Mutating a minibinder against thioredoxin

Target, thioredoxin: MTPRLLPFALLVLALAGCSAPDADAPATVAGTPPPPAAVPASNPAEAPAAGANPGVVAETAAMPRLQARTVAGEDYDLAGHRGKWVVVNFWATWCGPCLQEMPELSALHAMRDNVEVVGLAYEDIEPDDMRAFLEKHPVAYPIVILDPYDPPKDFATPRGLPMTYLIGPDGKVAHQFLGPVDAGKIEQAIVAAGGKVG

Starting binder: MNLLLLIILLEFIKAFENYDDDDDDEDYYYDPISYVNGYLFEYGEENIEEVYYAILFDDKIYKFIKKNKRKPSKEEIIKLFLDIFR

Predicted complex (target, then binder):
């Protein structure tokens, strides 16, 4: 049981941390100055904050855009959901903790008039395979398959899965969660941001 | 190619060379979240490109194991790693 976790997370990170001490020391420094995400189109003199790789997005926009086709074949536009709290959930079919939270996200979406959920599958998967997966793991909310090589530009590369954004009725990011969430955490964040759960 | 990503690849190859196939905990191989969560703790804000590739690599490994019902060989691990750099 030990080799899978030790070679991936603990051995690499711990040994790489020892071999690359800047990873530990600069974490506090790098956590302070975000890359310039505020004006991506109006800042042509700057190199892309995420380097030359178009699959890497450095920062989440304060009012992120998202336009995509859902697995069900419908167009989804985040801007069309103003007036509602929107839970944007980055997940993958191979992500155990992601699957564990899906029933609560479905319940939240179905039971709260002012809260909606959209699932963004962050993986290289064919739509027919995702539809087969969702037959066995049904959800009440729309699912979009992202292309990790050409992801939405207004959401930073997730630093892990699940990754969840709470978008306010004004379209602004109100909160973000790294790791598993439940309906209680999301509802608490809505209340903390001055909203009501209906 | 980042040197840290090469080290990650080499450590992953070593882990599979030492892995006992008689271990029946296949969910253990299908939990890439533990790997990415380690990156969150140590590298996430400073090394977003490395986190990006690590997620893609975990996705490739998971799907190989699910499709083929076996762990990848060393040569297959290298191929999967190189495939993330389209």
């Amino acid at each position: 049981m030990t080799p899978r976790l030790l070679p991936f997370a603990l051995l690499v990170l711990a040994l790489a941390g020892c071999s690359a001490p800047d990873a530990d020391a600069p974490a506090t420094v790098a956590g302070t100055p975000p890359p310039p995400a505020a004006v991506p189109a109006s800042n042509p003199a700057e190199a892309p904050a995420a380097g030359a790789n178009p699959g890497v997005v450095a920062e989440t926009a304060a009012m992120p855009r998202l336009q995509a086709r859902t697995v069900a074949g419908e167009d989804y536009d985040l801007a069309g959901h103003r007036g509602k709290w929107v839970v944007v959930n980055f997940w993958a079919t191979w992500c155990g903790p992601c699957l564990q939270e899906m029933p609560e996200l479905s319940a939240l979406h179905a039971m709260r008039d002012n809260v909606e959920v959209v699932g963004l599958a962050y993986e290289d998967i064919e739509p027919d395979d995702m539809r087969a997966f969702l037959e066995k793991h049904p959800v009440a909310y729309p699912i979009v398959i992202l292309d990790p090589y050409d992801p939405p530009k207004d959401f930073a590369t997730p630093r892990g899965l699940p990754m969840t954004y709470l978008i306010g009725p004004d379209g602004k990011v109100a909160h973000q969660f790294l790791g598993p969430v439940d309906a209680g955490k999301i509802e608490q964040a809505i209340v903390a941001a001055g909203g009501k759960v209906g | 190619m980042n040197l840290l990503l090469l080290i990650i690849l080499l450590e992953f190859i070593k882990a599979f060379e030492n892995y006992d196939d008689d271990d029946d905990d296949e969910d253990y191989y299908y939990d890439p979240i533990s790997y990415v969560n380690g990156y969150l703790f140590e590298y996430g804000e400073e090394n977003i490109e490395e986190v990006y590739y690590a997620i893609l690599f975990d996705d490739k490994i998971y799907k190989f194991i699910k499709k083929n019902k076996r762990k990848p060989s060393k040569e297959e691990i290298i191929k999967l790693f190189l495939d993330i750099f389209r």

All structures and binding outcomes here were predicted by computation, and none was measured in an assay.

1. Together, p.Glu45Trp and p.Tyr62Ile likely made the binder much looser than the starting design. Binder loop residue Glu45 had grazed target Arg159, while Tyr62 in helix 3 had rested against target Trp94. Losing that aromatic pairing may have hurt, but the variant had no reliable pose to inspect and was dropped.

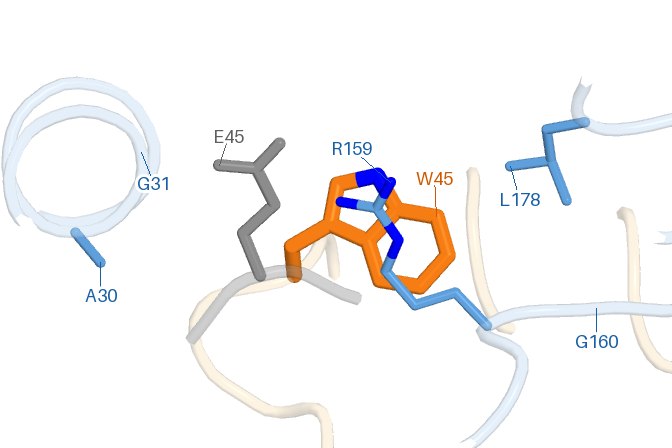
p.Glu45Trp overlaid on the earlier pose near target Arg159, Gly160 and Leu178, with the old side chain gray, the new one orange and target residues blue. Only one of the repeated predictions is pictured each time, with dashes for its possible hydrogen bonds; only those that persist from model to model count as bonds in the text.

2. On its own, p.Tyr53Gln was a large predicted regression from the running best and was discarded. Binder Tyr53 in helix 3 had hydrogen-bonded to target Asn53, and without it no dependable complex emerged. Glutamine can also hydrogen-bond, so tyrosine's reach or rigid ring probably mattered.

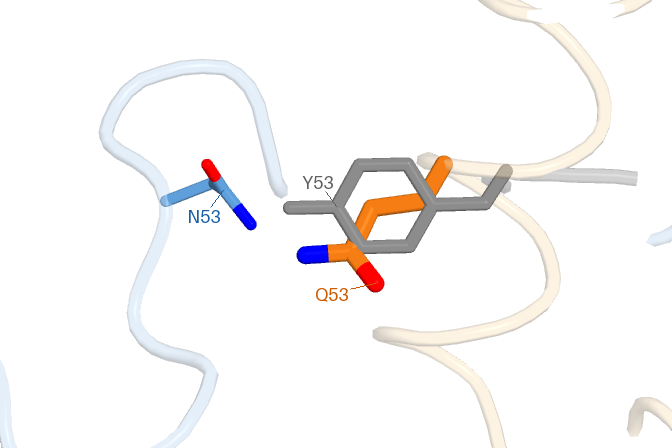
p.Tyr53Gln beside target Asn53.

3. The combination of p.Asp27Trp, p.Tyr28Glu and p.Lys63Val was expected to fall far behind the running best. Binder Asp27 had brushed target Arg4, Tyr28 had covered target Met1 through Arg4, and Lys63 had formed a salt bridge with target Glu123. Valine cannot make that bridge, but the pose became uncertain and no single cause could be assigned. None was kept.

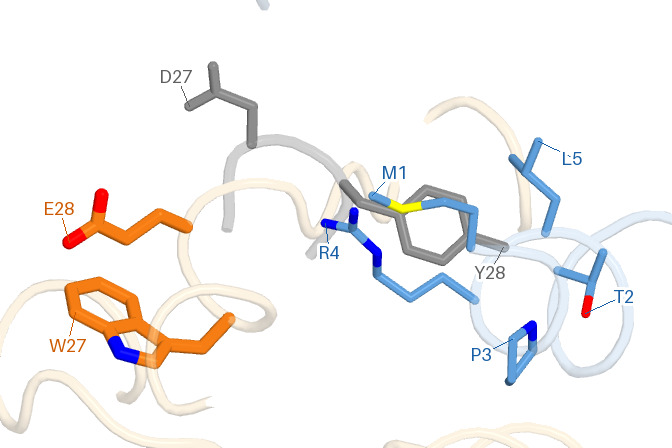
p.Tyr28Glu and p.Asp27Trp overlaid on the earlier pose beside target Met1 through Leu5.

4. The variant with p.Tyr39Met, p.Glu42Lys and p.Tyr53Phe was predicted to lose much of its affinity and was rejected. Binder Tyr39 had lacked a steady partner, and Glu42 had lain against target Leu13. No trustworthy pose remained. Phenylalanine lacks the hydroxyl for bonding to target Asn53, a plausible cause, although the charge reversal could also have contributed.

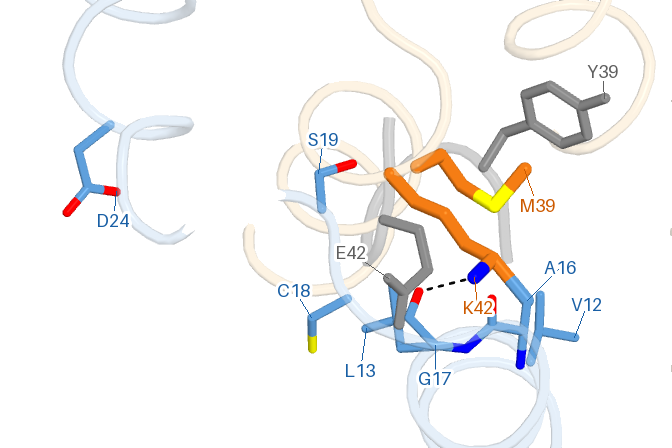
p.Glu42Lys and p.Tyr39Met near target Val12, Leu13 and Ala16.

5. Pairing p.Tyr43Trp with p.Tyr52Ile likely disfavored complex formation strongly, and both were dropped. Binder Tyr43 had made no lasting contact, whereas Tyr52 had nestled among target Gly55, Val56, Pro148 and Thr157 and hydrogen-bonded to the Pro148 backbone. Isoleucine offers neither ring nor hydroxyl, which may explain why no convincing pose was found.

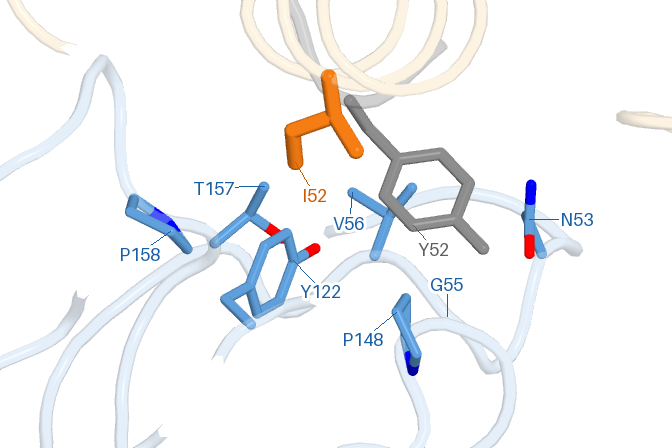
p.Tyr52Ile overlaid on the earlier pose among target Gly55, Val56, Pro148 and Thr157.

6. Relative to the running best, p.Ile7Thr with p.Asp31Tyr strengthened the predicted association. Neither binder position had held a steady contact, and afterward Thr7 only skimmed target Ala37. The pose shifted, separating binder Tyr28 from target Thr2 and binder Tyr29 from target Arg4. These contacts did not explain the gain. Both mutations were carried forward.

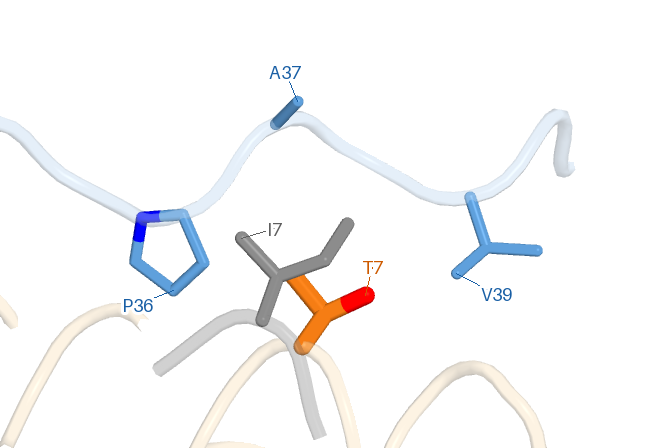
p.Ile7Thr near target Pro36, Ala37 and Val39, with the old binder overlaid on the new pose.

7. Introducing p.Phe41Tyr likely made the binder neither tighter nor looser. Binder Phe41 in helix 2 had no stable partner, and tyrosine only grazed target Leu178. As the pose moved, binder Asp59 lost its hydrogen bond to target Trp94. The added hydroxyl brought no evident benefit, so phenylalanine stayed.

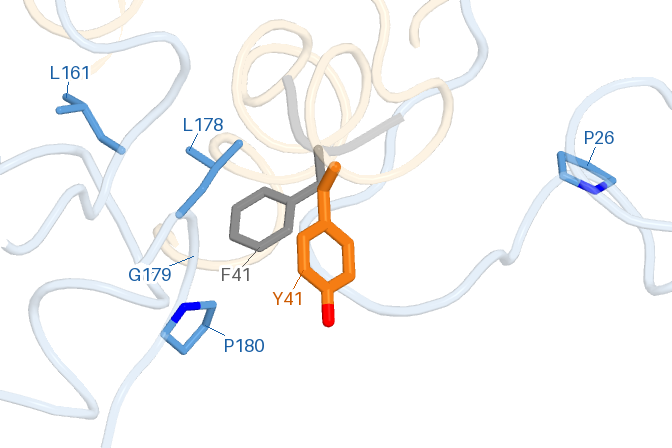
p.Phe41Tyr near target Leu161, Leu178 and Gly179.

8. In helix 3, p.Glu50Tyr plus p.Ile55Val was a large computed regression and was discarded. Binder Glu50 had lightly touched target Pro36, while Ile55 had fitted against target Trp94 and Tyr122. The shorter valine may have underfilled that aromatic site, though no firm pose remained to confirm this.

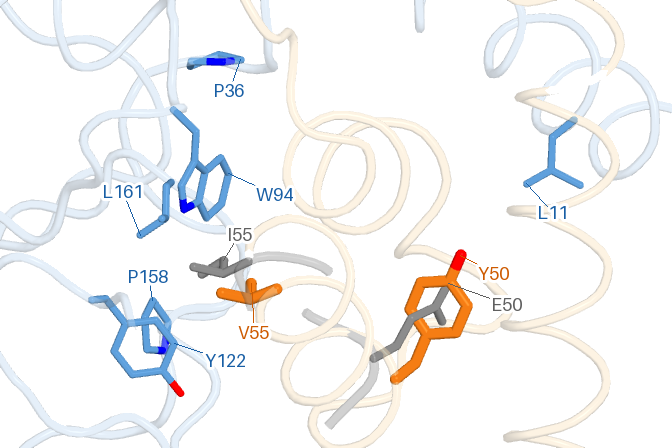
p.Ile55Val and p.Glu50Tyr near target Trp94, Tyr122 and Pro36.

9. Alone, p.Val36Ala was expected to come out ahead and became the running best. Neither residue touched the target steadily, but the binder shifted and its Glu49 met target Val56. Alanine is smaller and suits helices better than valine, so it may have steadied helix 2 or let it settle differently.

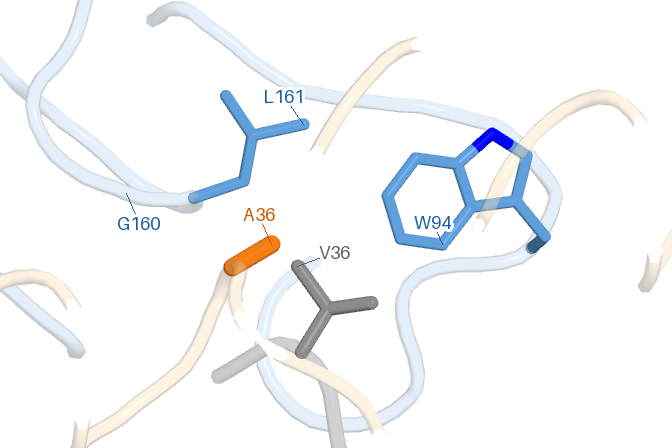
p.Val36Ala near target Trp94, Gly160 and Leu161, with the old binder overlaid on the new pose.

10. The variant with p.Tyr28Asp and p.Tyr31Asp was predicted to lose affinity sharply and was not kept. Neither binder tyrosine had a steady contact in the running best, so lost packing did not explain the lack of a credible pose. Adding two negative charges near an already acidic stretch may have unsettled helix 2.

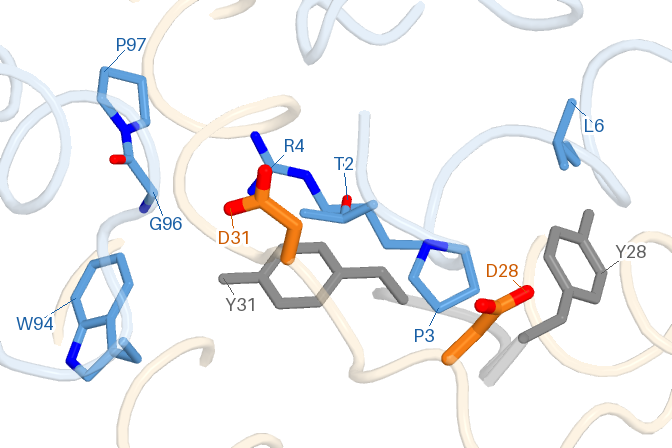
p.Tyr31Asp and p.Tyr28Asp overlaid on the earlier pose near target Arg4, Trp94 and Pro97.

11. Combined, p.Glu11Gly, p.Tyr30Arg and p.Pro32Ile likely favored complex formation, and all were carried forward. These binder positions had made little or no contact. Now Arg30 hydrogen-bonded to the target's Thr93 backbone and lay along its Trp94, Cys95, Gly96 and Leu99, as suits a long side chain with a polar tip. Binder Gly11 and Ile32 just reached target Leu11 and Phe8, respectively. In the new pose, binder Ser34 bonded to the target's Trp94 backbone and binder Tyr31 met target Leu5, while binder Lys63 lost its salt bridge to target Glu123. Arg30 was a plausible contributor but was not isolated.

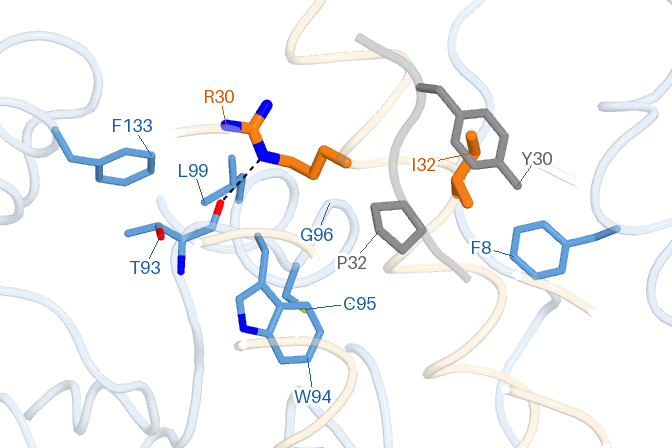
p.Tyr30Arg and p.Pro32Ile near target Thr93 through Gly96 and Phe8, with the old binder overlaid on the new pose.

12. Relative to the running best, p.Tyr19Phe with p.Glu42Asp weakened the modelled association, and both were rejected. Neither position had a steady contact before or after. The effect seemed indirect: the pose moved, pulling binder Tyr35 and Ala36 off target Phe8 and binder Tyr31 off target Leu5.

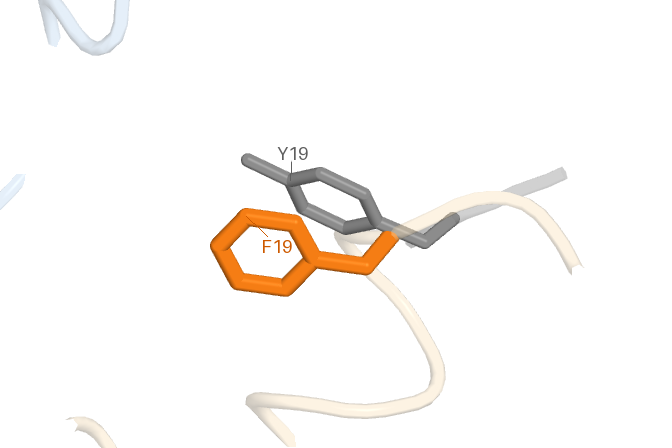
p.Tyr19Phe, with the old binder overlaid on the new pose and no target residue close enough to draw.

13. Together, p.Tyr39Lys and p.Asp58Phe likely made a tighter binder, which became the running best. Binder Lys39 kept only a trace of tyrosine's contact with target Val12. Binder Phe58 leaned on target Trp94 as aspartate had, and a ring probably suited that indole better than a charge did, though the mutations were not separated. The pose shifted, and binder Asp59 lost its hydrogen bond to target Trp94.

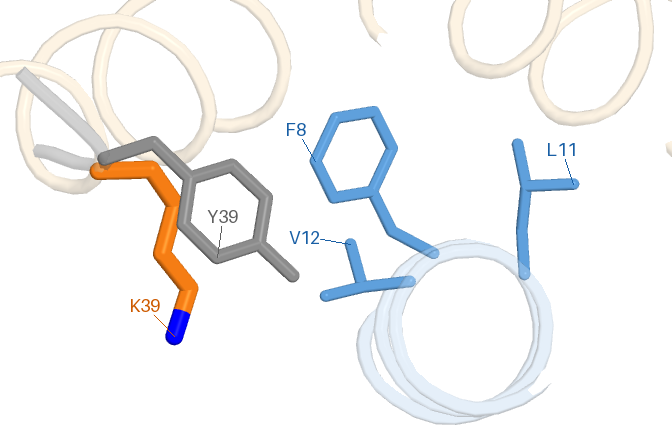
p.Tyr39Lys beside target Phe8, Leu11 and Val12.

14. The set of p.Arg30Tyr, p.Tyr31Ser and p.Asp59Tyr was a predicted regression and was dropped. Binder Tyr59 removed aspartate's like-charge clash with target Glu123 and Asp124 and reached target Trp94 and Ile125. However, binder Tyr30 kept none of arginine's contacts, Ser31 retained only a faint touch on target Leu5, and Ser34 lost its bond to the target's Trp94 backbone. The helix 2 losses may have outweighed any gain.

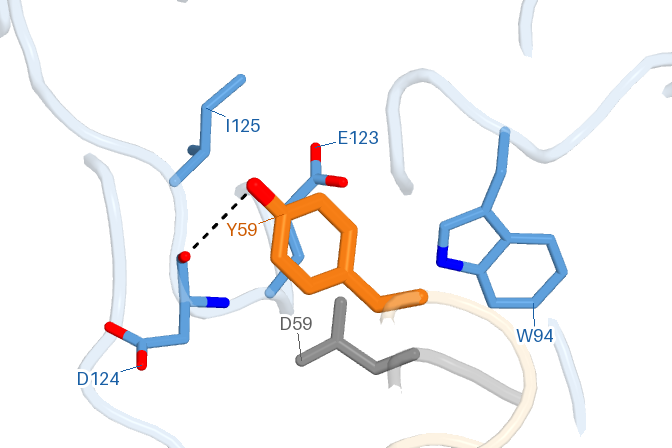
p.Asp59Tyr among target Trp94, Glu123, Asp124 and Ile125.

15. The pair p.Tyr28Trp and p.Tyr31Asp was expected to come out level with the running best and was not adopted. Binder Trp28 lay against target Arg4 and Pro7, where tyrosine had only brushed Arg4. Binder Asp31 gave up tyrosine's packing against target Met1 and Leu5, so the two changes may have cancelled.

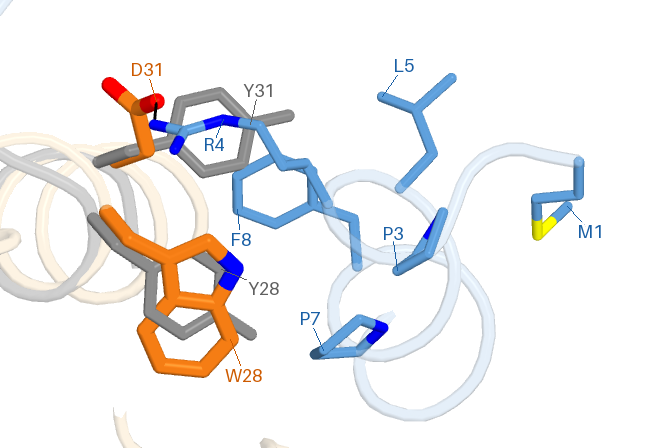
p.Tyr28Trp and p.Tyr31Asp near target Met1, Arg4, Leu5 and Pro7.

16. The variant with p.Tyr28Asp and p.Asp59Gln was predicted to keep about the same affinity, so the running best stood. Binder position 28 stayed marginal. Neutral Gln59 removed the repulsion and added a hydrogen bond to the target's Tyr122 backbone, but binder Ile55 slipped off target Trp94 and Pro158, perhaps offsetting this.

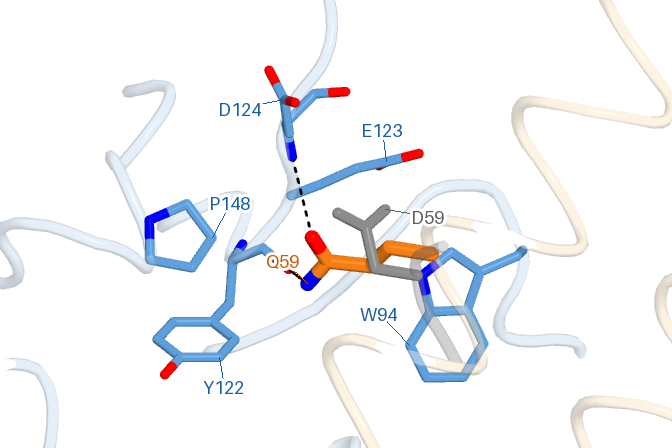
p.Asp59Gln near target Trp94, Tyr122, Glu123 and Asp124.

17. Combining p.Phe41Leu with p.Asp59Phe likely disfavored complex formation, and neither was kept. By now binder Phe41 spanned target Arg159 through Leu161, Leu178 and Gly179, whereas leucine reached only Gly160 and Leu178. Binder Phe59 gained packing against target Trp94 and Ile125 but lacked aspartate's bond to the target's Asp124 backbone. Either loss could have been responsible.

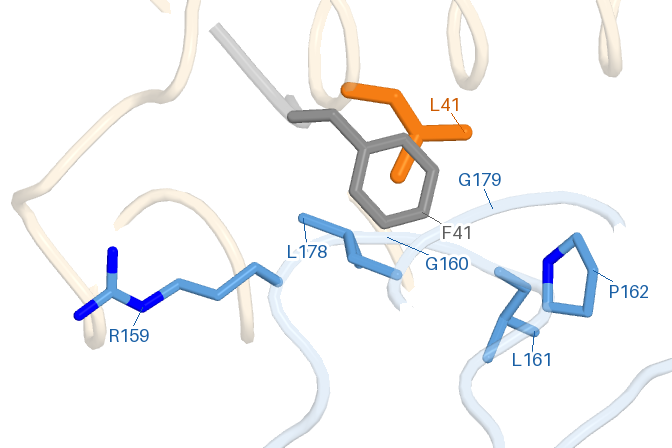
p.Phe41Leu near target Arg159, Gly160, Leu161 and Leu178.

18. Relative to the running best, p.Ala36Leu with p.Phe41Trp weakened the computed association, and both were discarded. Binder Trp41 gave up target Arg159 but reached target Pro97 and Pro180 and bonded to the target's Leu161 backbone. Binder Leu36 lost alanine's contact with target Phe8 as the pose shifted. Bulk at position 36 may have been unwelcome, consistent with alanine outperforming valine.

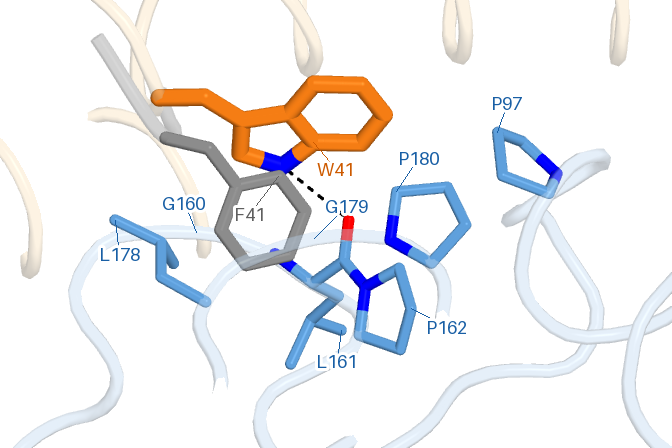
p.Phe41Trp near target Pro97, Leu161, Leu178 and Pro180.

Variant 13 was the best overall, predicted to bind far better than the start and with a confidently modelled interface. It carried p.Ile7Thr, p.Glu11Gly, p.Tyr30Arg, p.Asp31Tyr, p.Pro32Ile, p.Val36Ala, p.Tyr39Lys and p.Asp58Phe.

Final binder: MNLLLLTILLGFIKAFENYDDDDDDEDYYRYIISYANGKLFEYGEENIEEVYYAILFFDKIYKFIKKNKRKPSKEEIIKLFLDIFR

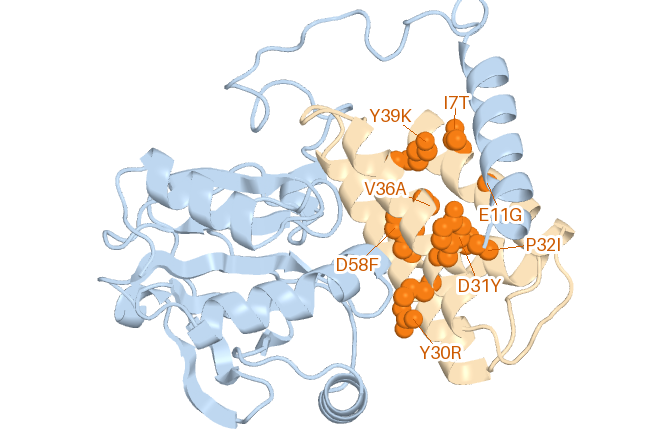
The final complex, with the target pale blue, the binder pale orange and side chains changed from the start as orange spheres.

The predictions favored surrounding target Trp94 with hydrophobic and aromatic side chains (binder Ile33, Ile55, Phe58 and Tyr62), while polar Arg30, Ser34 and Asn37 bonded to nearby target backbone. They also favored binder Phe41 across target Arg159 through Leu161 and Leu178, Tyr52 against target Val56 and Pro148, and Tyr53 reaching target Asn53. Binder position 36, beside target Phe8, did best with a small alanine. Binder Glu45 and Lys63 supplied complementary charges for target Arg159 and Asp124.

The predictions argued against replacing binder Tyr53 and, less certainly because those mutations came in groups, against shrinking Tyr52 or Ile55, removing Arg30, or substituting leucine or tryptophan for Phe41. No variant that relieved the charge clash at binder Asp59 improved on the running best, and extra contacts at one position did not reliably improve the predicted complex.